Designing a nanobody against a DsrE family protein

The target is a DsrE family protein from Sporomusaceae.

Target sequence: MLKAVLHVDEPIKWQLTLANTENLIADVGLENVTLEIIANAAAVKIFGSTESEVASVIEKMKELSNHNVKIIACRNALRANAINEDTLPSYITVVPAGITRIIKKQSEGYSYVKP

Starting nanobody, numbered sequentially along the chain: QVQLQESGGGLVQAGGSLRLSCAASGGTSRVYPMAWFRQAPGKAREFAAGISWTGSFTDYEDSVKGRFTISRDNAKNTMYLQMNSLKPEDTAVYYCAAGRGVFVTSIRSESNVDYWGKGTQVTVSS

The two are predicted to dock like this:
Amino acid sequence: MLKAVLHVDEPIKWQLTLANTENLIADVGLENVTLEIIANAAAVKIFGSTESEVASVIEKMKELSNHNVKIIACRNALRANAINEDTLPSYITVVPAGITRIIKKQSEGYSYVKP
Amino acid sequence: QVQLQESGGGLVQAGGSLRLSCAASGGTSRVYPMAWFRQAPGKAREFAAGISWTGSFTDYEDSVKGRFTISRDNAKNTMYLQMNSLKPEDTAVYYCAAGRGVFVTSIRSESNVDYWGKGTQVTVSS
Repeated sequence: MLKAVLHVDEPIKWQLTLANTENLIADVGLENVTLEIIANAAAVKIFGSTESEVASVIEKMKELSNHNVKIIACRNALRANAINEDTLPSYITVVPAGITRIIKKQSEGYSYVKP
Repeated sequence: QVQLQESGGGLVQAGGSLRLSCAASGGTSRVYPMAWFRQAPGKAREFAAGISWTGSFTDYEDSVKGRFTISRDNAKNTMYLQMNSLKPEDTAVYYCAAGRGVFVTSIRSESNVDYWGKGTQVTVSS
């Protein structure tokens, strides 16, 4: 069982993060991996964007969440970017501080991956 | 080894309907994203419709949107393509495809297909 937390902190990194996630699942099988994707800093700006390219990323997030990949947004980052957490898709989990979740997951034996 | 078997092809008049089925069998418990590709005479095989491994998302080539509906029944390991309002240009061999991954977009490319069916002919006459 592989356990990983993928950290995205820049909007431009979302596509690479999702590609890495798909490659991992394809290589080892979803049943052999436990994954969290944690967005903080400027990466949360994707949730406030209306660009068509963002829609593809959001759809991929939803598909991942339907397969028990947790997608997590930092509340401090959302506030810093004026994004109301009540407008997020229901499958996004909000935590008070992304950095705390990242540290906690590593203490639980998750590998840290920054795409 | 996953095996894919298509059924439901045939000859139909323009404006008619057909339902294709693709039964998956083999020694795997994994559920794959799946797709229908089609190859018209003298043309490259092209993506027509795809569905994610749980069925949560679907994707369609523009020329079939609104007329074709892809679905799956994971309890039966079967994928379906309901084809309505058929046109002569829909005439092609239709192939069932399955691949690794999660996203419906990953099965849009032939390079990501791990398993192919033998194909079933659909002929639409005027």

All structures and effects described here are computed, not measured, so real binding may differ.

What do F57T, V102I and S106K together do to the starting nanobody?

Prediction: They are expected to diminish binding. Originally, binder Phe57 rests against target Lys62 and Glu63, binder Val102 against target Ile25 and Glu63, and binder Ser106 hydrogen-bonds to target Glu22. The variant cannot be placed reliably on the target, and no single mutation can be blamed.

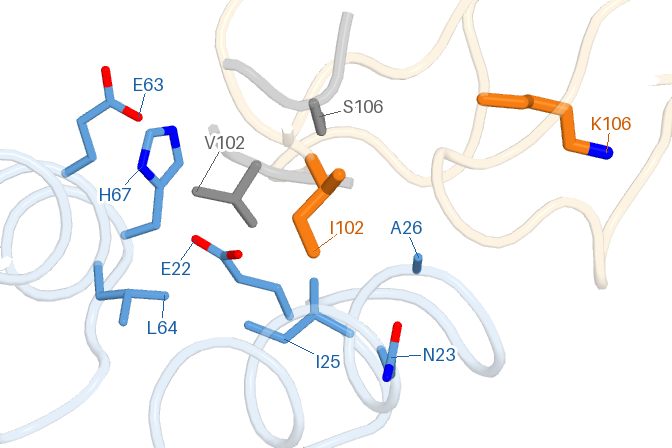
V102I and S106K near target Glu22, Ile25 and Glu63, with old side chains gray, new ones orange and target residues blue. These views use one predicted model apiece and draw its polar contacts as dashes; only those that persist from model to model count as bonds in the text.

How does V102H, in CDR3, fare?

Prediction: It is computed to be unfavorable. Valine offers a small nonpolar surface to target Ile25 and Glu63, both in helices. Histidine may be too large or polar there, though its own contacts are uncertain.

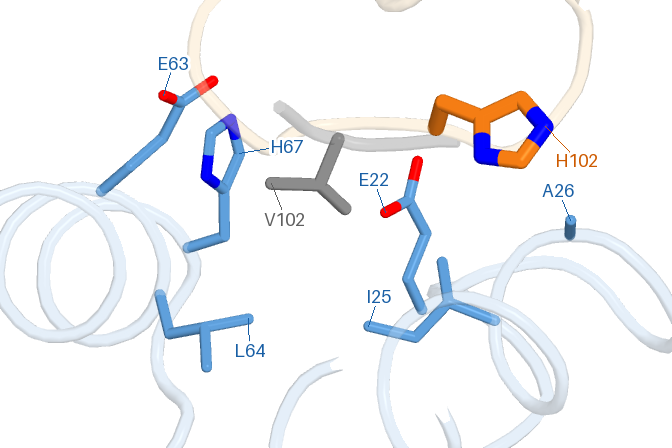
V102H overlaid on the earlier pose, with target Ile25, Glu63 and His67.

What follows from F103P at the neighboring position?

Prediction: Modelled binding is reduced. The binder's phenylalanine lies against target Glu22, Lys60, Glu63 and Leu64, whereas the variant has no dependable placement. Proline removes the aromatic ring and constrains the backbone, and either could matter.

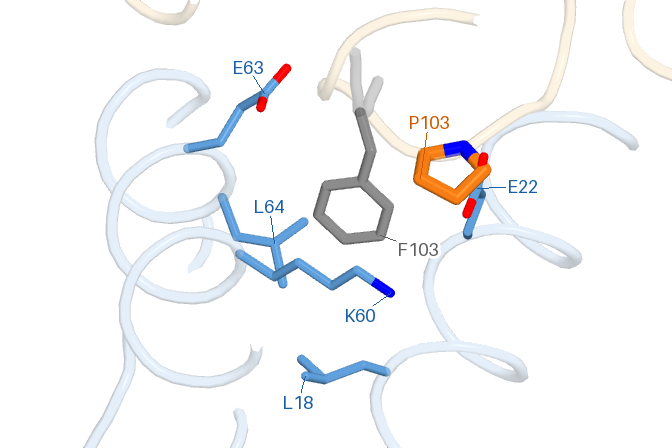
F103P overlaid on the earlier pose, with target Glu22, Lys60, Glu63 and Leu64.

What if W53Y, R100W and V102R are combined?

Prediction: The set is predicted to diminish binding. Beforehand, binder Trp53 touches target Leu30 and hydrogen-bonds to target His67, while binder Arg100 grazes target Ala26. A long, charged arginine may suit target Ile25 less than valine does, but with no trustworthy pose and several mutations, the cause stays open.

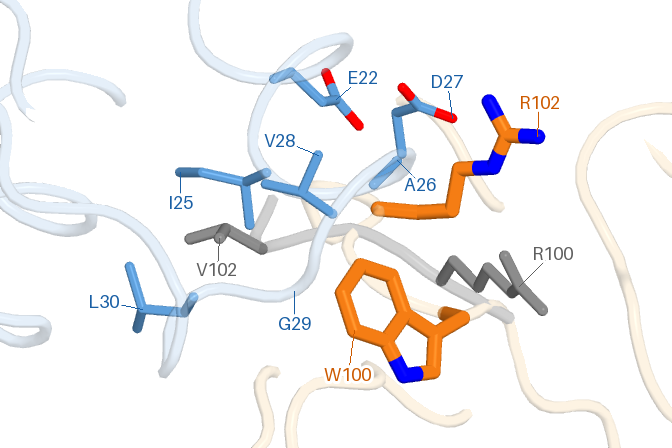
V102R and R100W overlaid on the earlier pose, with target Glu22, Ile25 and Ala26.

What does V102I do alone?

Prediction: Computed binding is reduced. Isoleucine preserves the nonpolar character that valine presents to target Ile25 and Glu63, yet the binding arrangement becomes uncertain. Since it adds just one carbon, the position may have little spare room.

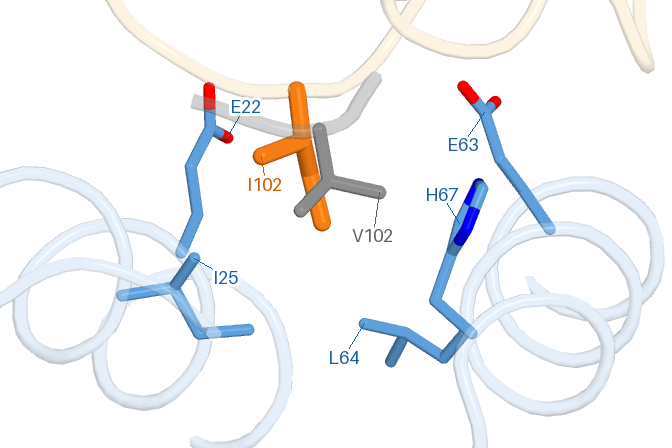
V102I with target Ile25, Glu63 and Leu64.

How does the design respond to V104A?

Prediction: The mutation is computed to be unfavorable. Binder Val104 only brushes target Glu63, and the alanine variant has no reliable pose, so the contacts do not explain the loss. Valine might help shape CDR3.

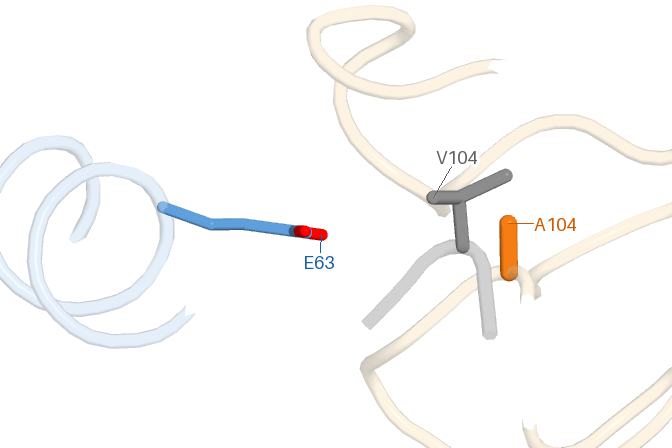
V104A beside target Glu63.

What comes of W53L, V102S and F103E together?

Prediction: Expected binding is reduced. The original side chains cover target Ile25, Leu30, Leu64 and His67, and where their replacements sit is unclear. The variant gives up nonpolar surface and may bring a negative charge near target Glu22 and Glu63, but these effects cannot be separated.

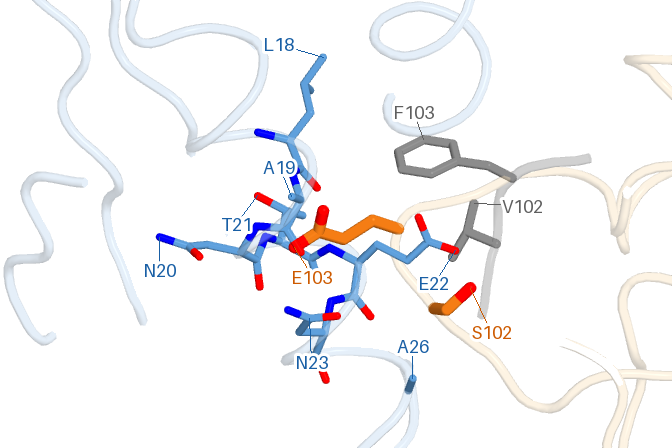
F103E and V102S overlaid on the earlier pose, with target Leu18, Glu22 and Ala26.

What is the effect of S52L, in CDR2?

Prediction: It is expected to diminish binding. Binder Ser52 makes only glancing contact with target Glu63, and the leucine variant finds no clear placement. The loop may need a small or polar residue here.

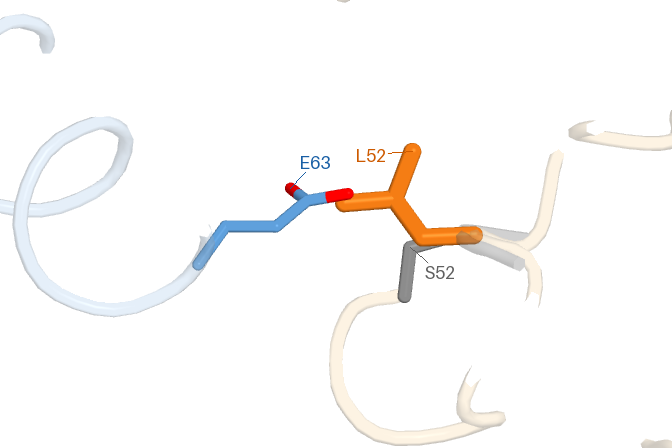
S52L overlaid on the earlier pose, with target Glu63.

How about R30W, in CDR1?

Prediction: The exchange is computed to be unfavorable. Binder Arg30 skims target Ala26, Gly29 and Glu31. Its flexible, positive side chain may suit that acidic neighbor better than a rigid ring, although tryptophan's contacts cannot be assigned.

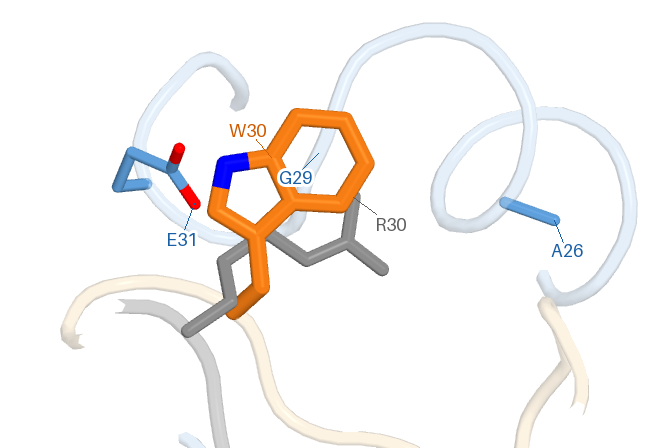
R30W with target Ala26, Gly29 and Glu31.

What happens with W53L, T54K and S56D, all in CDR2?

Prediction: They are predicted to boost binding greatly, and this variant becomes the working design. Binder Leu53 stays against target His67, giving up tryptophan's hydrogen bond there and its contact with target Leu30. Where binder Thr54 touched target His67, the lysine lies along target Asn66 and hydrogen-bonds to its backbone. Binder Asp56 also hydrogen-bonds to that asparagine, which serine hardly reached. Engaging target Asn66 plausibly explains the gain, though this variant isolates no single mutation.

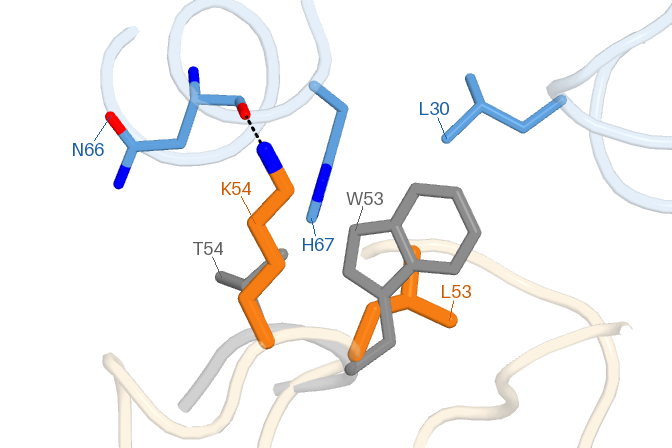
W53L and T54K with target Leu30, Asn66 and His67.

What does T105S, in CDR3, do to the working design?

Prediction: Modelled binding is improved, and the mutation is kept. Threonine and serine alike only graze target Lys60, so local contacts give no explanation. Elsewhere, binder Arg30 settles against target Gly29, which may reflect a small shift in how the nanobody sits.

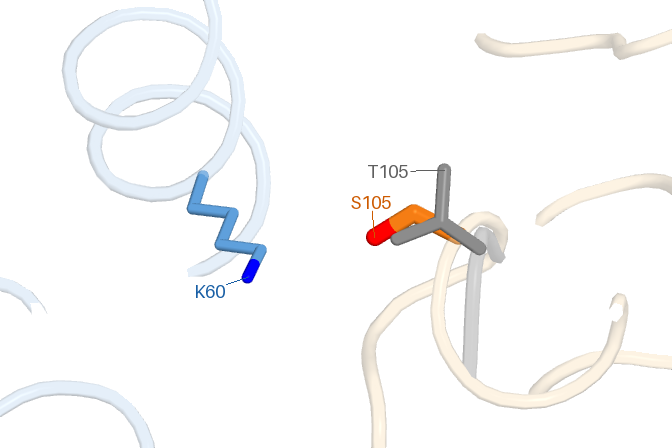
T105S beside target Lys60.

What if D56S restores the original serine?

Prediction: The reversal is computed to be favorable and is carried forward. Serine hydrogen-bonds to target Asn66 as aspartate did, so the bond needs no charge. Binder Phe57 now leans on that asparagine, while binder Lys54 loses its close packing there. The earlier gain therefore probably comes from W53L, T54K or both.

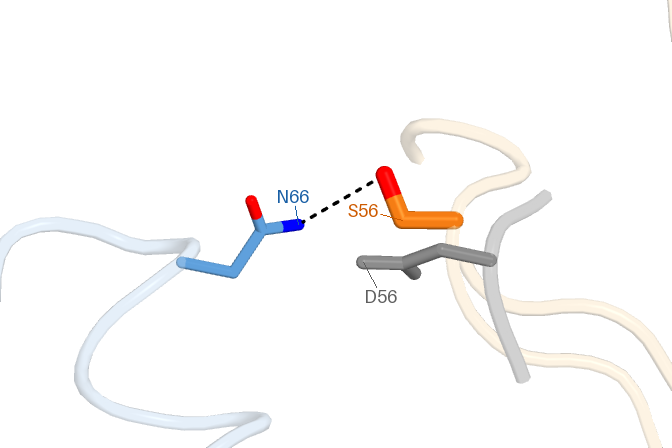
D56S beside target Asn66.

How do L53F, S56A and F103L fare together?

Prediction: Computed binding is sharply reduced. Binder Phe53 scarcely reaches target His67, where leucine sat closely, and alanine cannot make serine's hydrogen bond to target Asn66. Binder Leu103 retains most contacts, including a backbone hydrogen bond to target Glu22, but misses target Leu18, which phenylalanine reaches in the working design. Any of these losses could contribute.

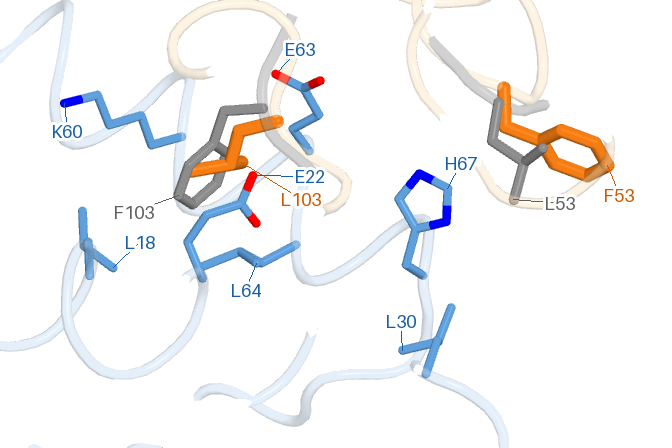
F103L and L53F with target Leu18, Glu22, Leu64 and His67.

What does S106K do by itself?

Prediction: It is expected to diminish binding greatly. Serine's hydrogen bond to target Glu22 becomes a salt bridge, but the backbones of binder Val102 and Phe103 lose their hydrogen bonds to that glutamate. The longer lysine seems to disrupt a network worth more than the charge pair, and renewed packing of binder Lys54 against target Asn66 does not compensate.

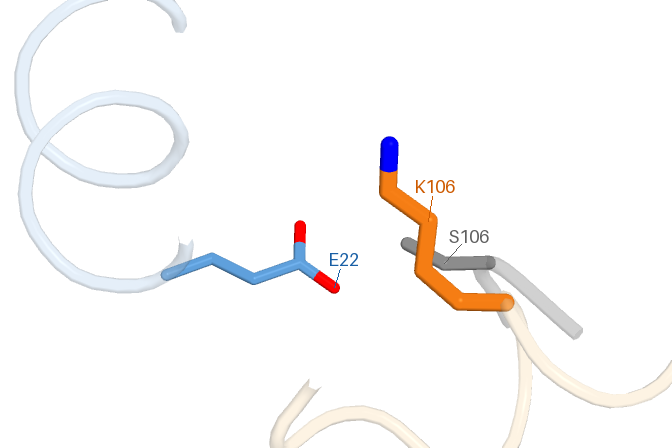
S106K beside target Glu22.

What is the result of F57I?

Prediction: It is computed to be strongly unfavorable. In the working design, binder Phe57 spans target Glu59, Lys62, Glu63 and Asn66, of which isoleucine reaches only Glu63. A broad ring probably covers the carbon portions of these polar helix residues better than a branched chain can.

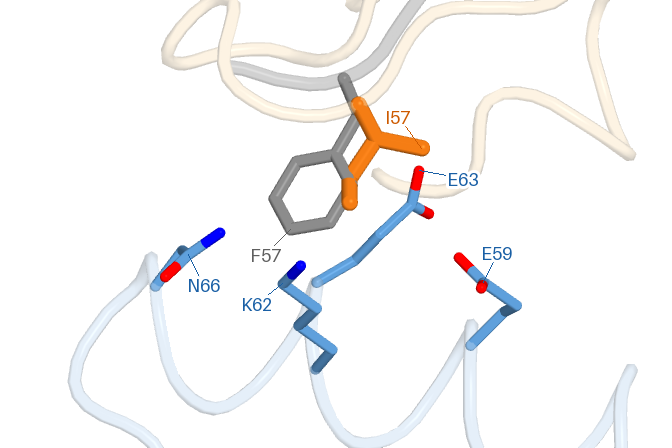
F57I with target Glu59, Lys62, Glu63 and Asn66.

How does R30F compare with the working design?

Prediction: Modelled binding is much reduced. Binder Arg30 by now hydrogen-bonds to the backbone of target Asp27 and Val28 and nestles against target Val28 and Gly29, where a helix gives way to a loop. Phenylalanine's side chain cannot donate such bonds, which may be why the variant lacks a convincing pose.

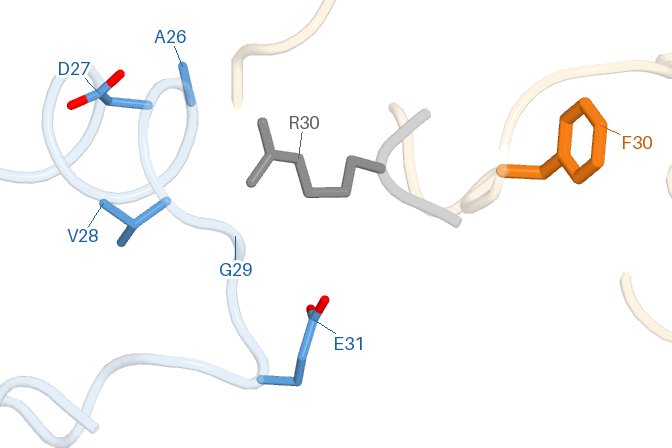
R30F overlaid on the earlier pose, with target Asp27, Val28 and Gly29.

What about F57T on its own?

Prediction: The mutation is predicted to diminish binding severely. Threonine's contacts are uncertain, but it is probably too short to replace the ring along target Glu59, Lys62, Glu63 and Asn66. Taken with isoleucine, this suggests that breadth matters beyond nonpolar character alone.

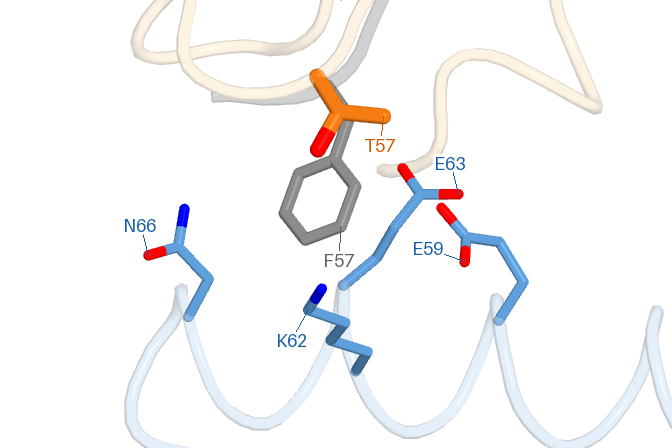
F57T overlaid on the earlier pose, with target Glu59, Lys62, Glu63 and Asn66.

Where does S56P lead?

Prediction: It is computed to be highly unfavorable. Serine's hydrogen bond to target Asn66 gives way to a faint touch. Farther off, binder Tyr32 loses its contacts with target Ile25 and Leu30, including a hydrogen bond to the latter's backbone, while binder Val102 gains packing against target Glu22. Proline may reshape CDR2 and tilt the nanobody.

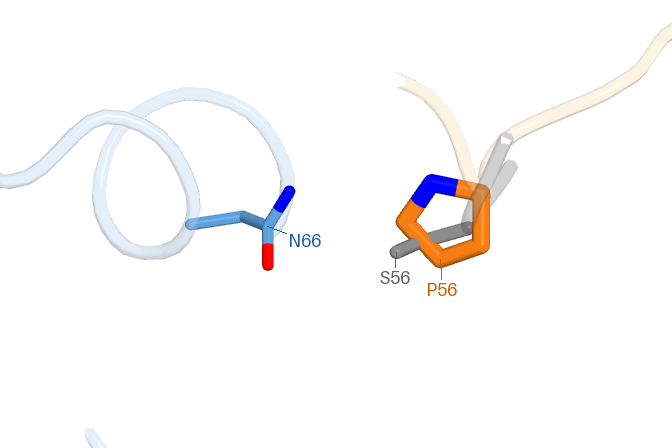
S56P beside target Asn66.

The best design overall carries W53L, T54K and T105S. Its predicted binding is greatly improved over the start, with moderate confidence in the modelled interface.

Final sequence: QVQLQESGGGLVQAGGSLRLSCAASGGTSRVYPMAWFRQAPGKAREFAAGISLKGSFTDYEDSVKGRFTISRDNAKNTMYLQMNSLKPEDTAVYYCAAGRGVFVSSIRSESNVDYWGKGTQVTVSS

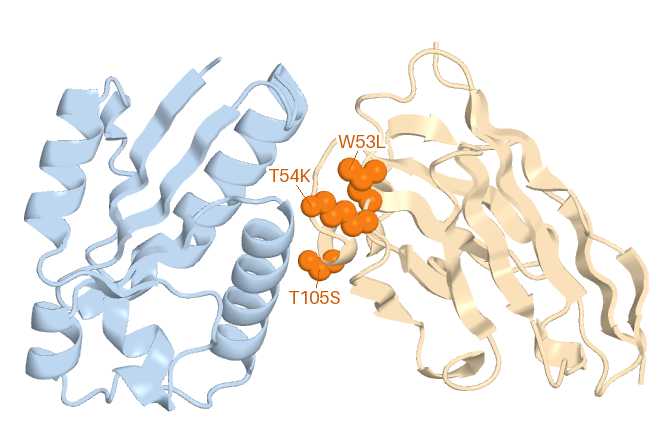
The whole final complex, with the target pale blue, the binder pale orange and the side chains changed by W53L, T54K and T105S as orange spheres.

The predictions favor a binder whose CDR3 backbone lies close to the target's helices. Binder Val102 and Phe103 make backbone hydrogen bonds to target Glu22, and binder Val104 makes one to target Glu63. The preferred side chains in this loop are a compact valine at 102 against target Ile25 and His67, phenylalanine at 103 reaching target Leu18 and Leu64, valine at 104, and small serines at 105 and 106.

In CDR2, they favor Leu53 and Lys54, tested as a pair, facing target His67 and Asn66, along with a neutral hydrogen-bonding serine at 56 and a broad aromatic ring at 57. In CDR1, binder Arg30 and Tyr32 supply hydrogen bonds to the target backbone between Asp27 and Leu30.

The predictions argue against larger residues at binder positions 52 and 102, aromatic rings at 30, smaller branched residues at 57, proline at 56 or 103, and a lysine at 106 that gains a salt bridge at the expense of backbone hydrogen bonds.